Scientist: The surface this nanobody covers, on a 2Fe-2S ferredoxin-type domain-containing protein, is an acidic helix and the cysteine-rich loop beside it. Numbering is sequential along each chain.

The target sequence is MATIYVTDRDGTEHQIDGTVGQSLMEALRELDYGVEALCGGMCSCATCHVFIESEWYTGLTPPQDDELELLEETESYQVSHSRLSCQVEFAAALAGIRLTIAPEE

The starting binder is QVQLVESGGGLVQPGGSLRLSCAASGFSISEYWMYWVRQAPGKGPEWLSHMTRRRGYTKYTDSVKGRFTISRDNAKNTLYLQMNSLKPDDTAVYYCVARNVRRPEDAYWGQGTQVTVSS

A model of the two together, with the target as the first chain:
């Protein structure tokens, strides 16, 4: 377990615990204010979209081509911040990662 | 009226090949992410492959990678799945799915086509 800082759609920051080795989406979908993840993490929908704070974003494995095309189709896409939380593995090195839940599409 | 109709299923011997077709009507497949999903008896649905709508990027689940190929023909409004080196474990009903990735609850599903791999 390690800490994740999540800013919800109302701008309120929460501190939660994530399970190392699972995706960020799995931690966030359990939250009332979190991601819906309707596609179950198959990289097939925007419901797990988050914005990663810049200091953390540059350290992540870059999005694959299909993730990037999906993100670019969203209204809220932010270059260098947007990720699908299902595509980000929560590793120990990401302890303390900061992210914001993207607006609903 | 939106409709997806799969065809090309049937009985095939292990090691054989089949090509599935999914003809769409009432909408253009070029505007949707397209998927192949299968469901074996007594199991939940298994995502196999998808193709992105704009650039046509493909992705496959590990169990079919190298054996199955997703493709589309926008002029015929038809999605395909070429299945090679078929195994008994590939026996399932195969579904074509069209999804708007921004509103995934609005997915369109075909009725499915049965593929049976048996000697």
């Amino acid at each position: 377990m390690a800490t994740i800082y999540v800013t919800d759609r109302d701008g309120t920051e929460h501190q939660i615990d994530g399970t190392v080795g699972q995706s960020l989406m799995e931690a966030l979908r359990e939250l009332d204010y979190g991601v819906e993840a309707l596609c179950g993490g198959m990289c097939s929908c925007a419901t797990c979209h988050v914005f990663i704070e810049s200091e953390w974003y540059t350290g992540l494995t870059p999005p694959q081509d299909d993730e990037l095309e999906l993100l670019e189709e969203t209204e809220s896409y932010q270059v260098s911040h947007s990720r699908l939380s299902c595509q980000v593995e929560f590793a120990a090195a990401l302890a303390g990662i900061r992210l914001t839940i993207a607006p609903e599409e | 009226q939106v409709q997806l109709v799969e065809s090309g299923g049937g009985l095939v011997q292990p090691g054989g090949s089949l090509r599935l077709s999914c003809a769409a009507s009432g909408f253009s497949i070029s505007e949707y992410w397209m998927y192949w999903v299968r469901q074996a008896p007594g199991k939940g649905p298994e995502w196999l492959s998808h193709m992105t709508r704009r650039r046509g990027y493909t992705k496959y689940t590990d169990s079919v990678k190298g054996r199955f190929t997703i493709s589309r023909d926008n002029a015929k409004n038809t999605l395909y799945l070429q299945m090679n080196s078929l195994k008994p474990d590939d026996t399932a009903v195969y579904y074509c799915v069209a999804r708007n990735v921004r509103r995934p609850e609005d997915a369109y599903w075909g009725q499915g086509t049965q593929v049976t791999v048996s000697s």

Colleague: All the structures and binding changes here are computed, and none is confirmed by measurement.

Scientist: The first design combines S28L in CDR1 with R99I in CDR3. S28 has no lasting contact, and R99 only grazes target C39, M42 and S44. Is the pair affinity-enhancing, affinity-reducing or neutral?

Colleague: Neutral, by prediction, so the starting binder remains the current lead. L28 makes no steady contact and I99 just brushes target S44, so probably little is at stake.

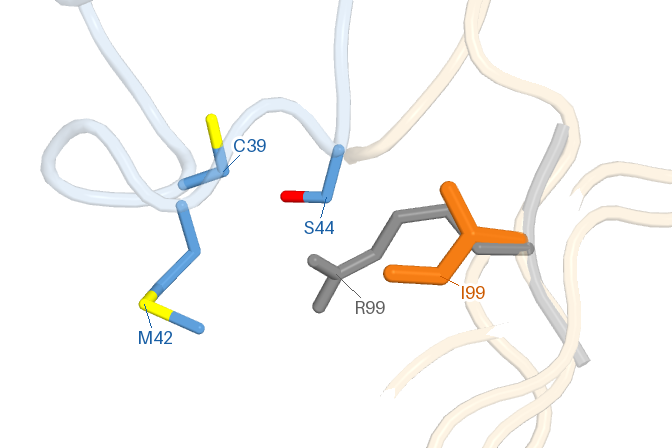
R99I, with the old side chain gray, the new one orange, and target C39, M42 and S44 blue. Each close-up shows one of several predicted models, with close polar atoms joined by dashes; only those that persist from model to model count as bonds in the text.

Scientist: Next come Y35S in CDR1 and R102Q in CDR3. Y35 rests on target S44 and hydrogen-bonds to its backbone, while R102 forms salt bridges with target E75 and E105. Does this design hold on more tightly?

Colleague: Seemingly not; its predicted grip loosens. No reliable pose emerges, so contacts cannot show which substitution is responsible.

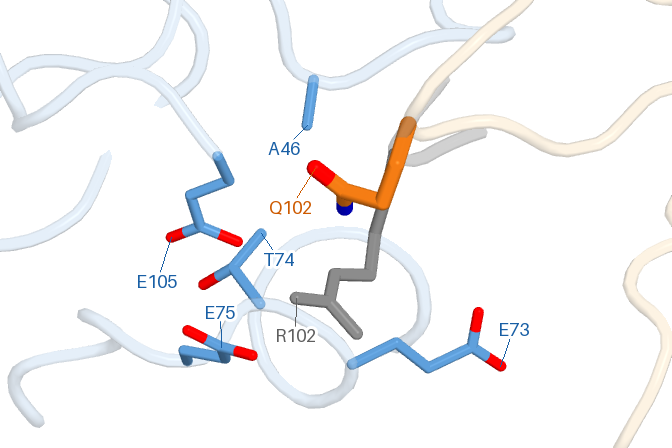
R102Q with target E73, T74, E75 and E105.

Scientist: In CDR2, T52 lies against target D66 and E69, hydrogen-bonding to E69. Does T52N weaken or strengthen the association?

Colleague: It greatly weakens the modelled association. The binder's placement is uncertain, but asparagine may fit poorly this close to the helix.

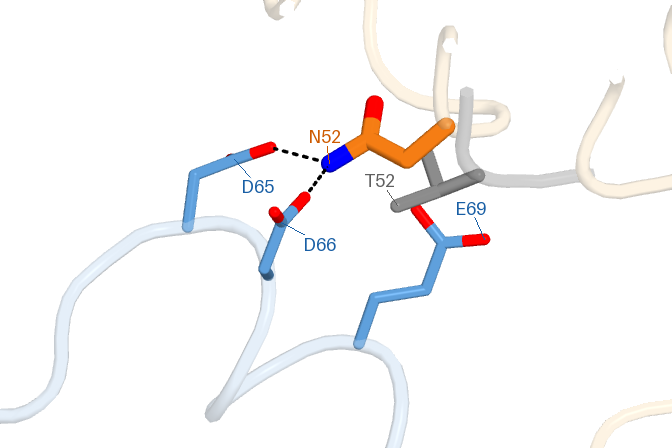
T52N with target D65, D66 and E69.

Scientist: Take R55Y and K59R in CDR2. R55 contacts target E69, including through a backbone hydrogen bond. K59 hydrogen-bonds to target Q64 and pairs with D66. Is binding increased, decreased or unchanged?

Colleague: Predicted binding is increased, making this the current lead. Both positions keep their contacts, and R59 adds packing against target C43 and a hydrogen bond to Q87, although binder R54 loses its salt bridge to target E72. Arginine's broad guanidinium group plausibly reaches more partners, but neither substitution is isolated here.

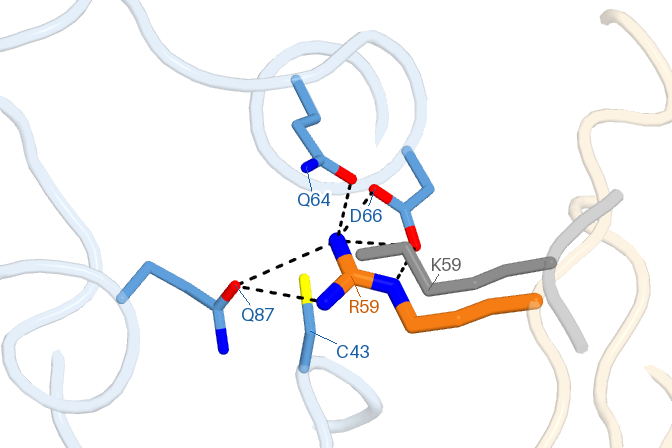
K59R with target C43, Q64, D66 and Q87.

Scientist: Also in CDR2, Y57 covers target D65 and D66, while R59 holds that new network. Is binding lower or higher after Y57I with R59S?

Colleague: Lower, as computed. I57 still meets both aspartates, but S59 hardly reaches target D66. The missing salt bridge and hydrogen bonds may matter, as may the missing ring.

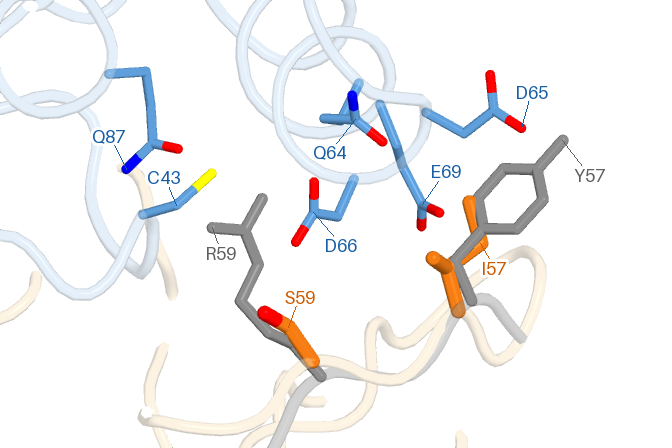
Y57I and R59S with target Q64, D65, D66 and Q87.

Scientist: Y57S replaces that same ring, and R99L replaces an arginine that skims target C39 and S44. Is the pair worth pursuing?

Colleague: No, it is predicted to bind worse. S57 keeps target D66 but loses D65, and L99 only grazes target S44. Reduced cover over the helix is one possible cause.

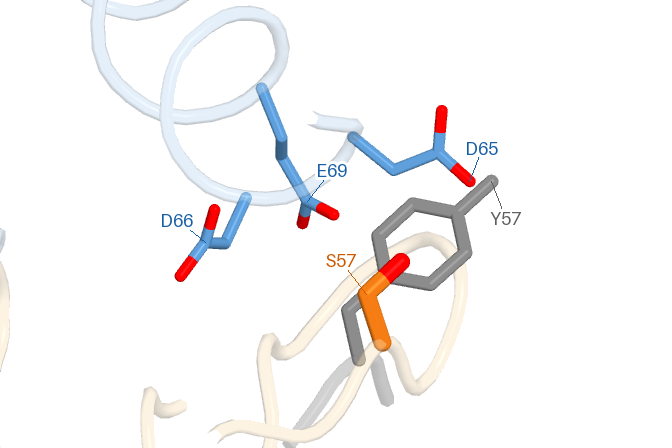
Y57S with target D65, D66 and E69.

Scientist: How do you classify W33N with Y35Q in CDR1? W33 lies across target D66, E69 and L70 and hydrogen-bonds to E73, while Y35 bonds to the target's S44 backbone.

Colleague: Affinity-enhancing in the prediction, so both join the current lead. N33 and Q35 keep those hydrogen bonds, though the tryptophan's packing goes. Binder H50 gains hydrogen bonds to target C43 and S44, and framework W47 reaches target C39, while CDR3 loses some contacts. The smaller pair may let the cysteine-rich loop settle closer.

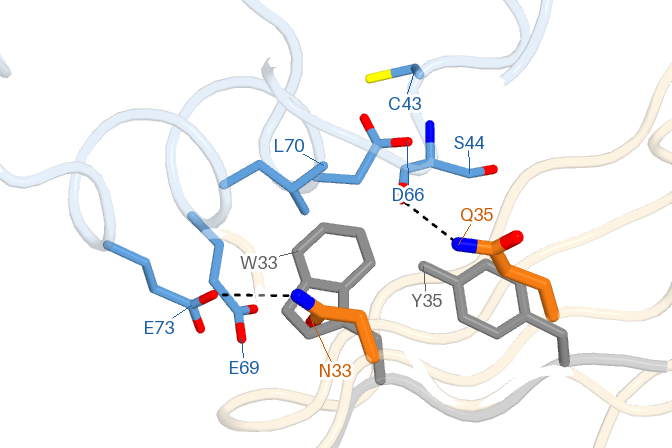
W33N and Y35Q with target S44, D66, E69, L70 and E73.

Scientist: Y57F removes the hydroxyl from the ring over target D65 and D66. Does it grip more tightly?

Colleague: Seemingly not; the modelled grip stays similar, and the current lead keeps tyrosine. F57 covers the same residues, suggesting the hydroxyl is dispensable.

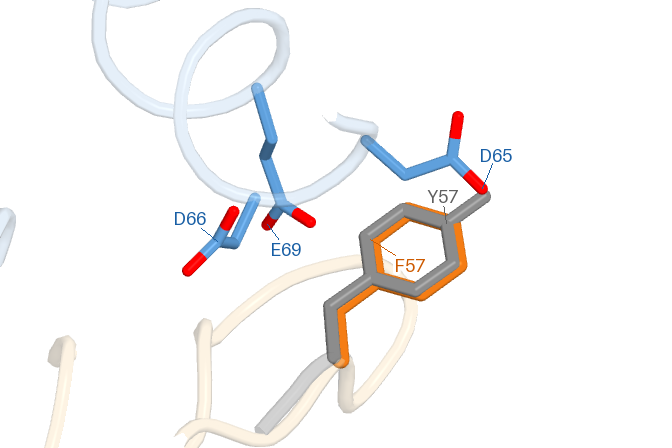
Y57F with target D65, D66 and E69.

Scientist: T52 now touches target L70 as well as D66 and E69, and P104 in CDR3 sits against target L38 and T47. Does T52S with P104F weaken or strengthen the association?

Colleague: It weakens the predicted association sharply, leaving no trustworthy pose. Either losing threonine's methyl or replacing rigid proline with a bulky residue could be responsible.

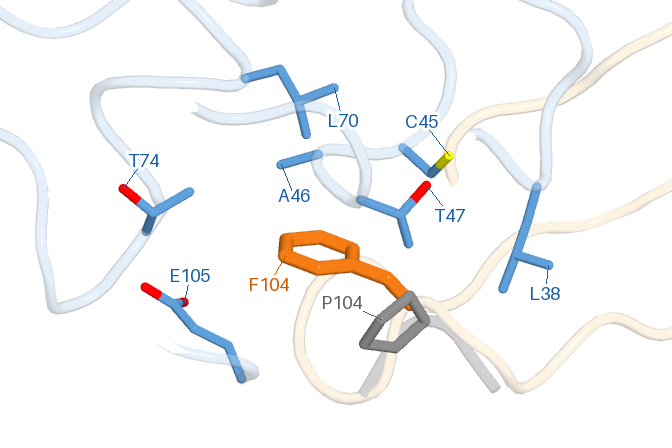
P104F with target L38, C45 and T47.

Scientist: H50 in CDR2 hydrogen-bonds to target C43, S44 and D66, and R59 engages target Q64, D66 and Q87. What is the effect of H50L with R59A?

Colleague: Computed binding is greatly decreased. L50 keeps only packing against target S44, and A59 scarcely meets target D66. Together they remove a polar network that probably anchors the binder across loop and helix.

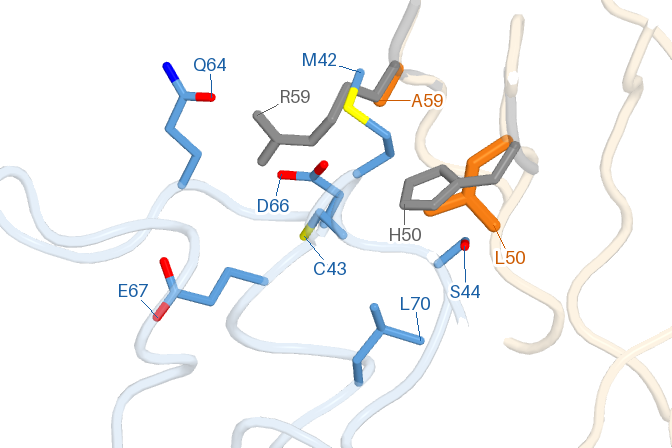
H50L and R59A with target C43, S44, Q64 and D66.

Scientist: Is binding lower or higher after Y57D, again replacing the ring on target D65 and D66?

Colleague: Far lower, by prediction. D57 still touches both, but brings negative charge close to target D65 and E69, making repulsion the likely reason.

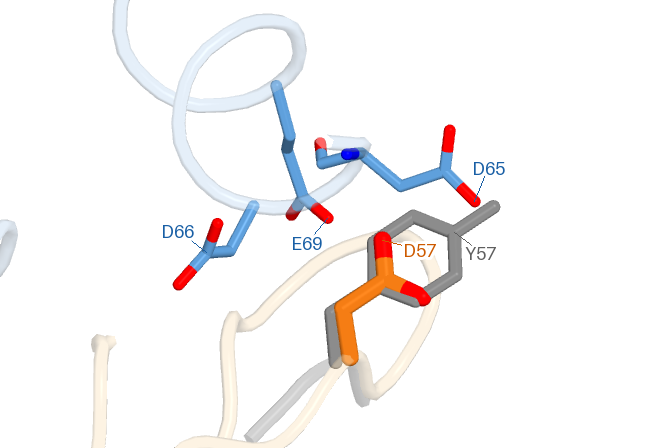
Y57D with target D65, D66 and E69.

Scientist: T52V with Y57F removes two hydroxyls, one bonded to target E69 and one on the ring over target D65 and D66. Is that worth pursuing?

Colleague: No, it is expected to bind far worse. F57 keeps its contacts, while V52 touches target E69 and L70 without the hydrogen bond. Since Y57F alone appears neutral and valine is shaped like threonine, T52's hydroxyl looks important.

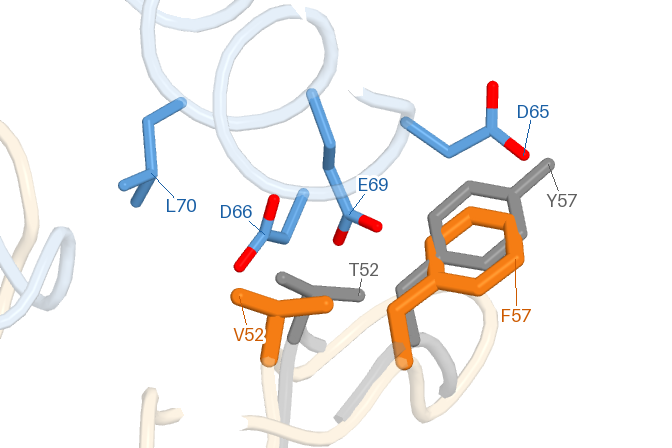
T52V and Y57F with target D65, D66, E69 and L70.

Scientist: R54 in CDR2 bonds through its backbone to target E69. R102 now bonds to the target's E73 backbone, lies along T74 and E75, and pairs with target E105. How do you classify R54K with R102P?

Colleague: Affinity-reducing, as modelled. K54 preserves its contacts, whereas P102 only brushes target E73 and E105. That hints at position 102, without separating the two substitutions.

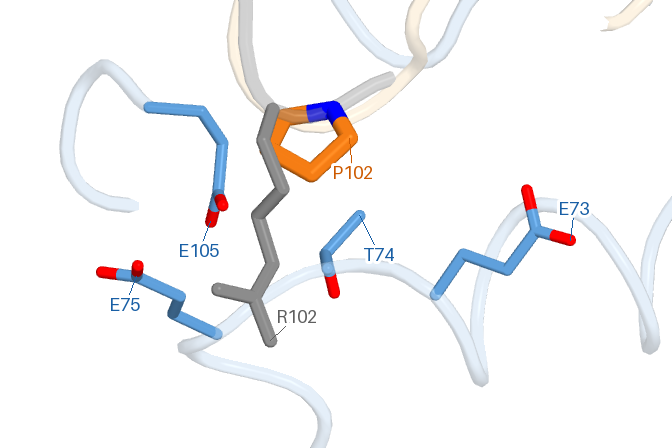
R102P with target E73, T74, E75 and E105.

Scientist: Does R102Q alone, replacing that same salt-bridging arginine, hold on more tightly?

Colleague: Seemingly not; the computed grip loosens. Q102 makes only glancing contact with target T47, T74 and E105. This acidic patch probably favors arginine's reach and charge.

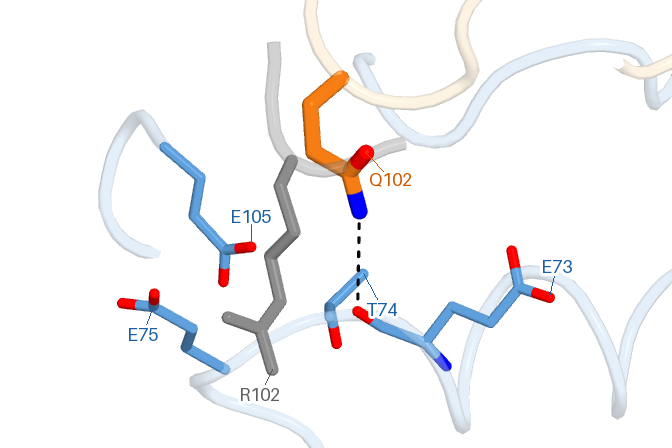
R102Q with target E73, T74, E75 and E105.

Scientist: The binder's own E105, in CDR3, sits near target E36. Does E105M weaken or strengthen the association?

Colleague: It strengthens the predicted association and gives the new current lead. M105 nestles against target E36 and L38, probably trading repulsion between glutamates for useful packing. That comes despite binder R102 losing its salt bridge to target E105.

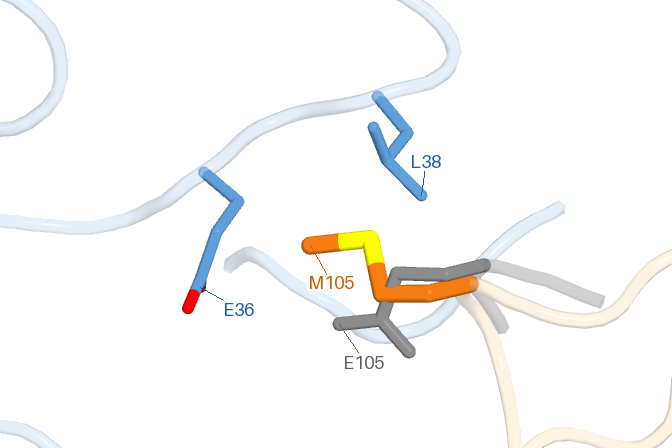
Binder E105M with target E36 and L38.

Scientist: R54 still has its backbone bond to target E69, and R99 now rests on target C45. Is binding increased, decreased or unchanged by R54Y with R99W?

Colleague: Decreased, in the prediction. Y54 keeps the bond, and W99 spreads over target L38, C39, S44 and C45, but binder Q35 loses its hydrogen bond to target S44. The bulky ring may disturb the fit, and losing two positive charges near an acidic surface may also cost.

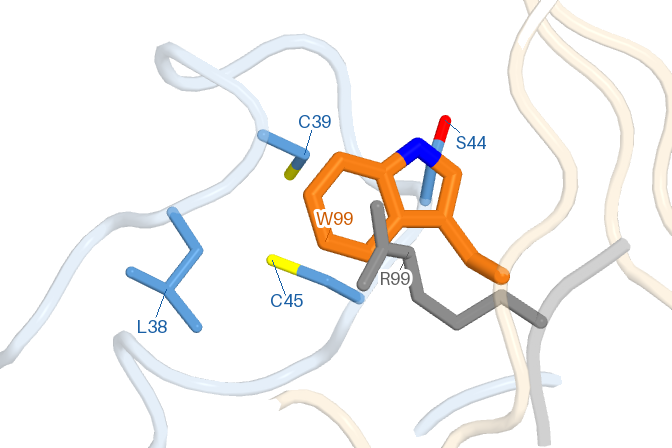
R99W with target L38, C39, S44 and C45.

Scientist: Q35 bonds to the target's S44 backbone, and Y57 covers target D65 and D66. Is binding lower or higher after Q35F with Y57F?

Colleague: Modelled binding is lower. Both positions keep their packing, but F35 cannot supply the hydrogen bond. That is the likelier cause, since Y57F appears neutral in an earlier design.

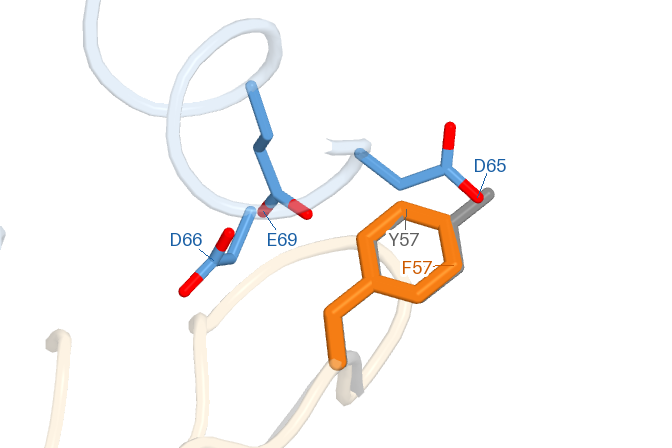
Y57F with target D65, D66 and E69.

Scientist: R59 touches target M42 and C43, hydrogen-bonds to Q64 and Q87, and pairs with D66. Is R59I worth pursuing?

Colleague: No, predicted binding is far worse. I59 meets target M42 and D66 with no polar bonds, and binder H50 loses its hydrogen bond to target S44. Packing apparently cannot replace that network.

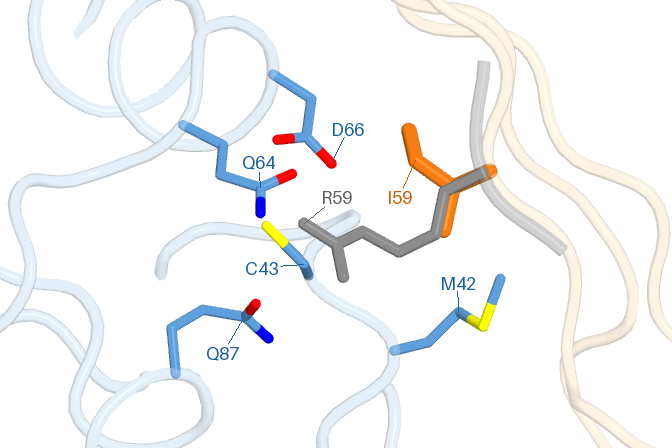
R59I with target M42, C43, Q64, D66 and Q87.

Scientist: T52 sits against target D66 and hydrogen-bonds to E69. How do you classify T52I?

Colleague: Strongly affinity-reducing, as computed. I52 touches target D66, E69 and L70 but, like valine, lacks the hydrogen bond. Given the asparagine result too, the site seems to need both threonine's hydroxyl and its compact shape.

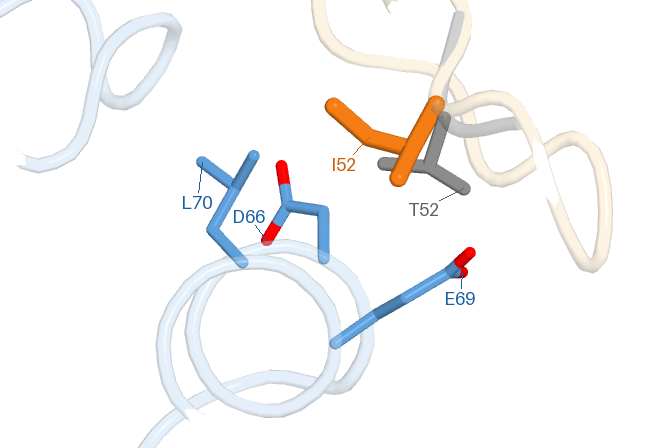
T52I with target D66, E69 and L70.

Scientist: Which design is best overall?

Colleague: The one carrying W33N, Y35Q, R55Y, K59R and E105M. It is predicted to bind far better than the start, with a confidently modelled interface.

Its sequence is QVQLVESGGGLVQPGGSLRLSCAASGFSISEYNMQWVRQAPGKGPEWLSHMTRRYGYTRYTDSVKGRFTISRDNAKNTLYLQMNSLKPDDTAVYYCVARNVRRPMDAYWGQGTQVTVSS

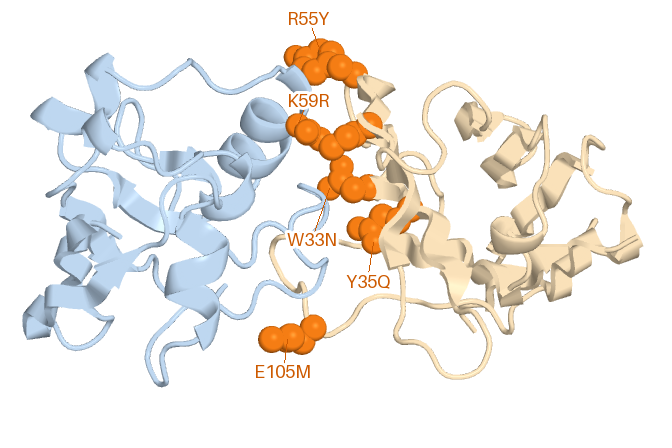
The final complex, with the target pale blue, the binder pale orange and the changed side chains as orange spheres.

Scientist: What does this target want from a binder?

Colleague: Along the acidic helix, the predictions favor threonine at binder position 52, bonded to target E69, and an aromatic ring at binder position 57. Binder residues 53 to 55 add backbone bonds to that same glutamate. Between helix and loop, the favored arrangement is the polar network of binder H50 and R59, with N33 and Q35, as a pair, bonding to target E73 and S44. In CDR3, it is arginine at 102 and uncharged methionine at 105.

The predictions argue against placing acidic side chains beside the target's carboxylates, shortening binder R59 or R102, or exchanging hydrogen-bonding side chains for hydrophobic ones at binder positions 35, 52 and 59, even where packing survives.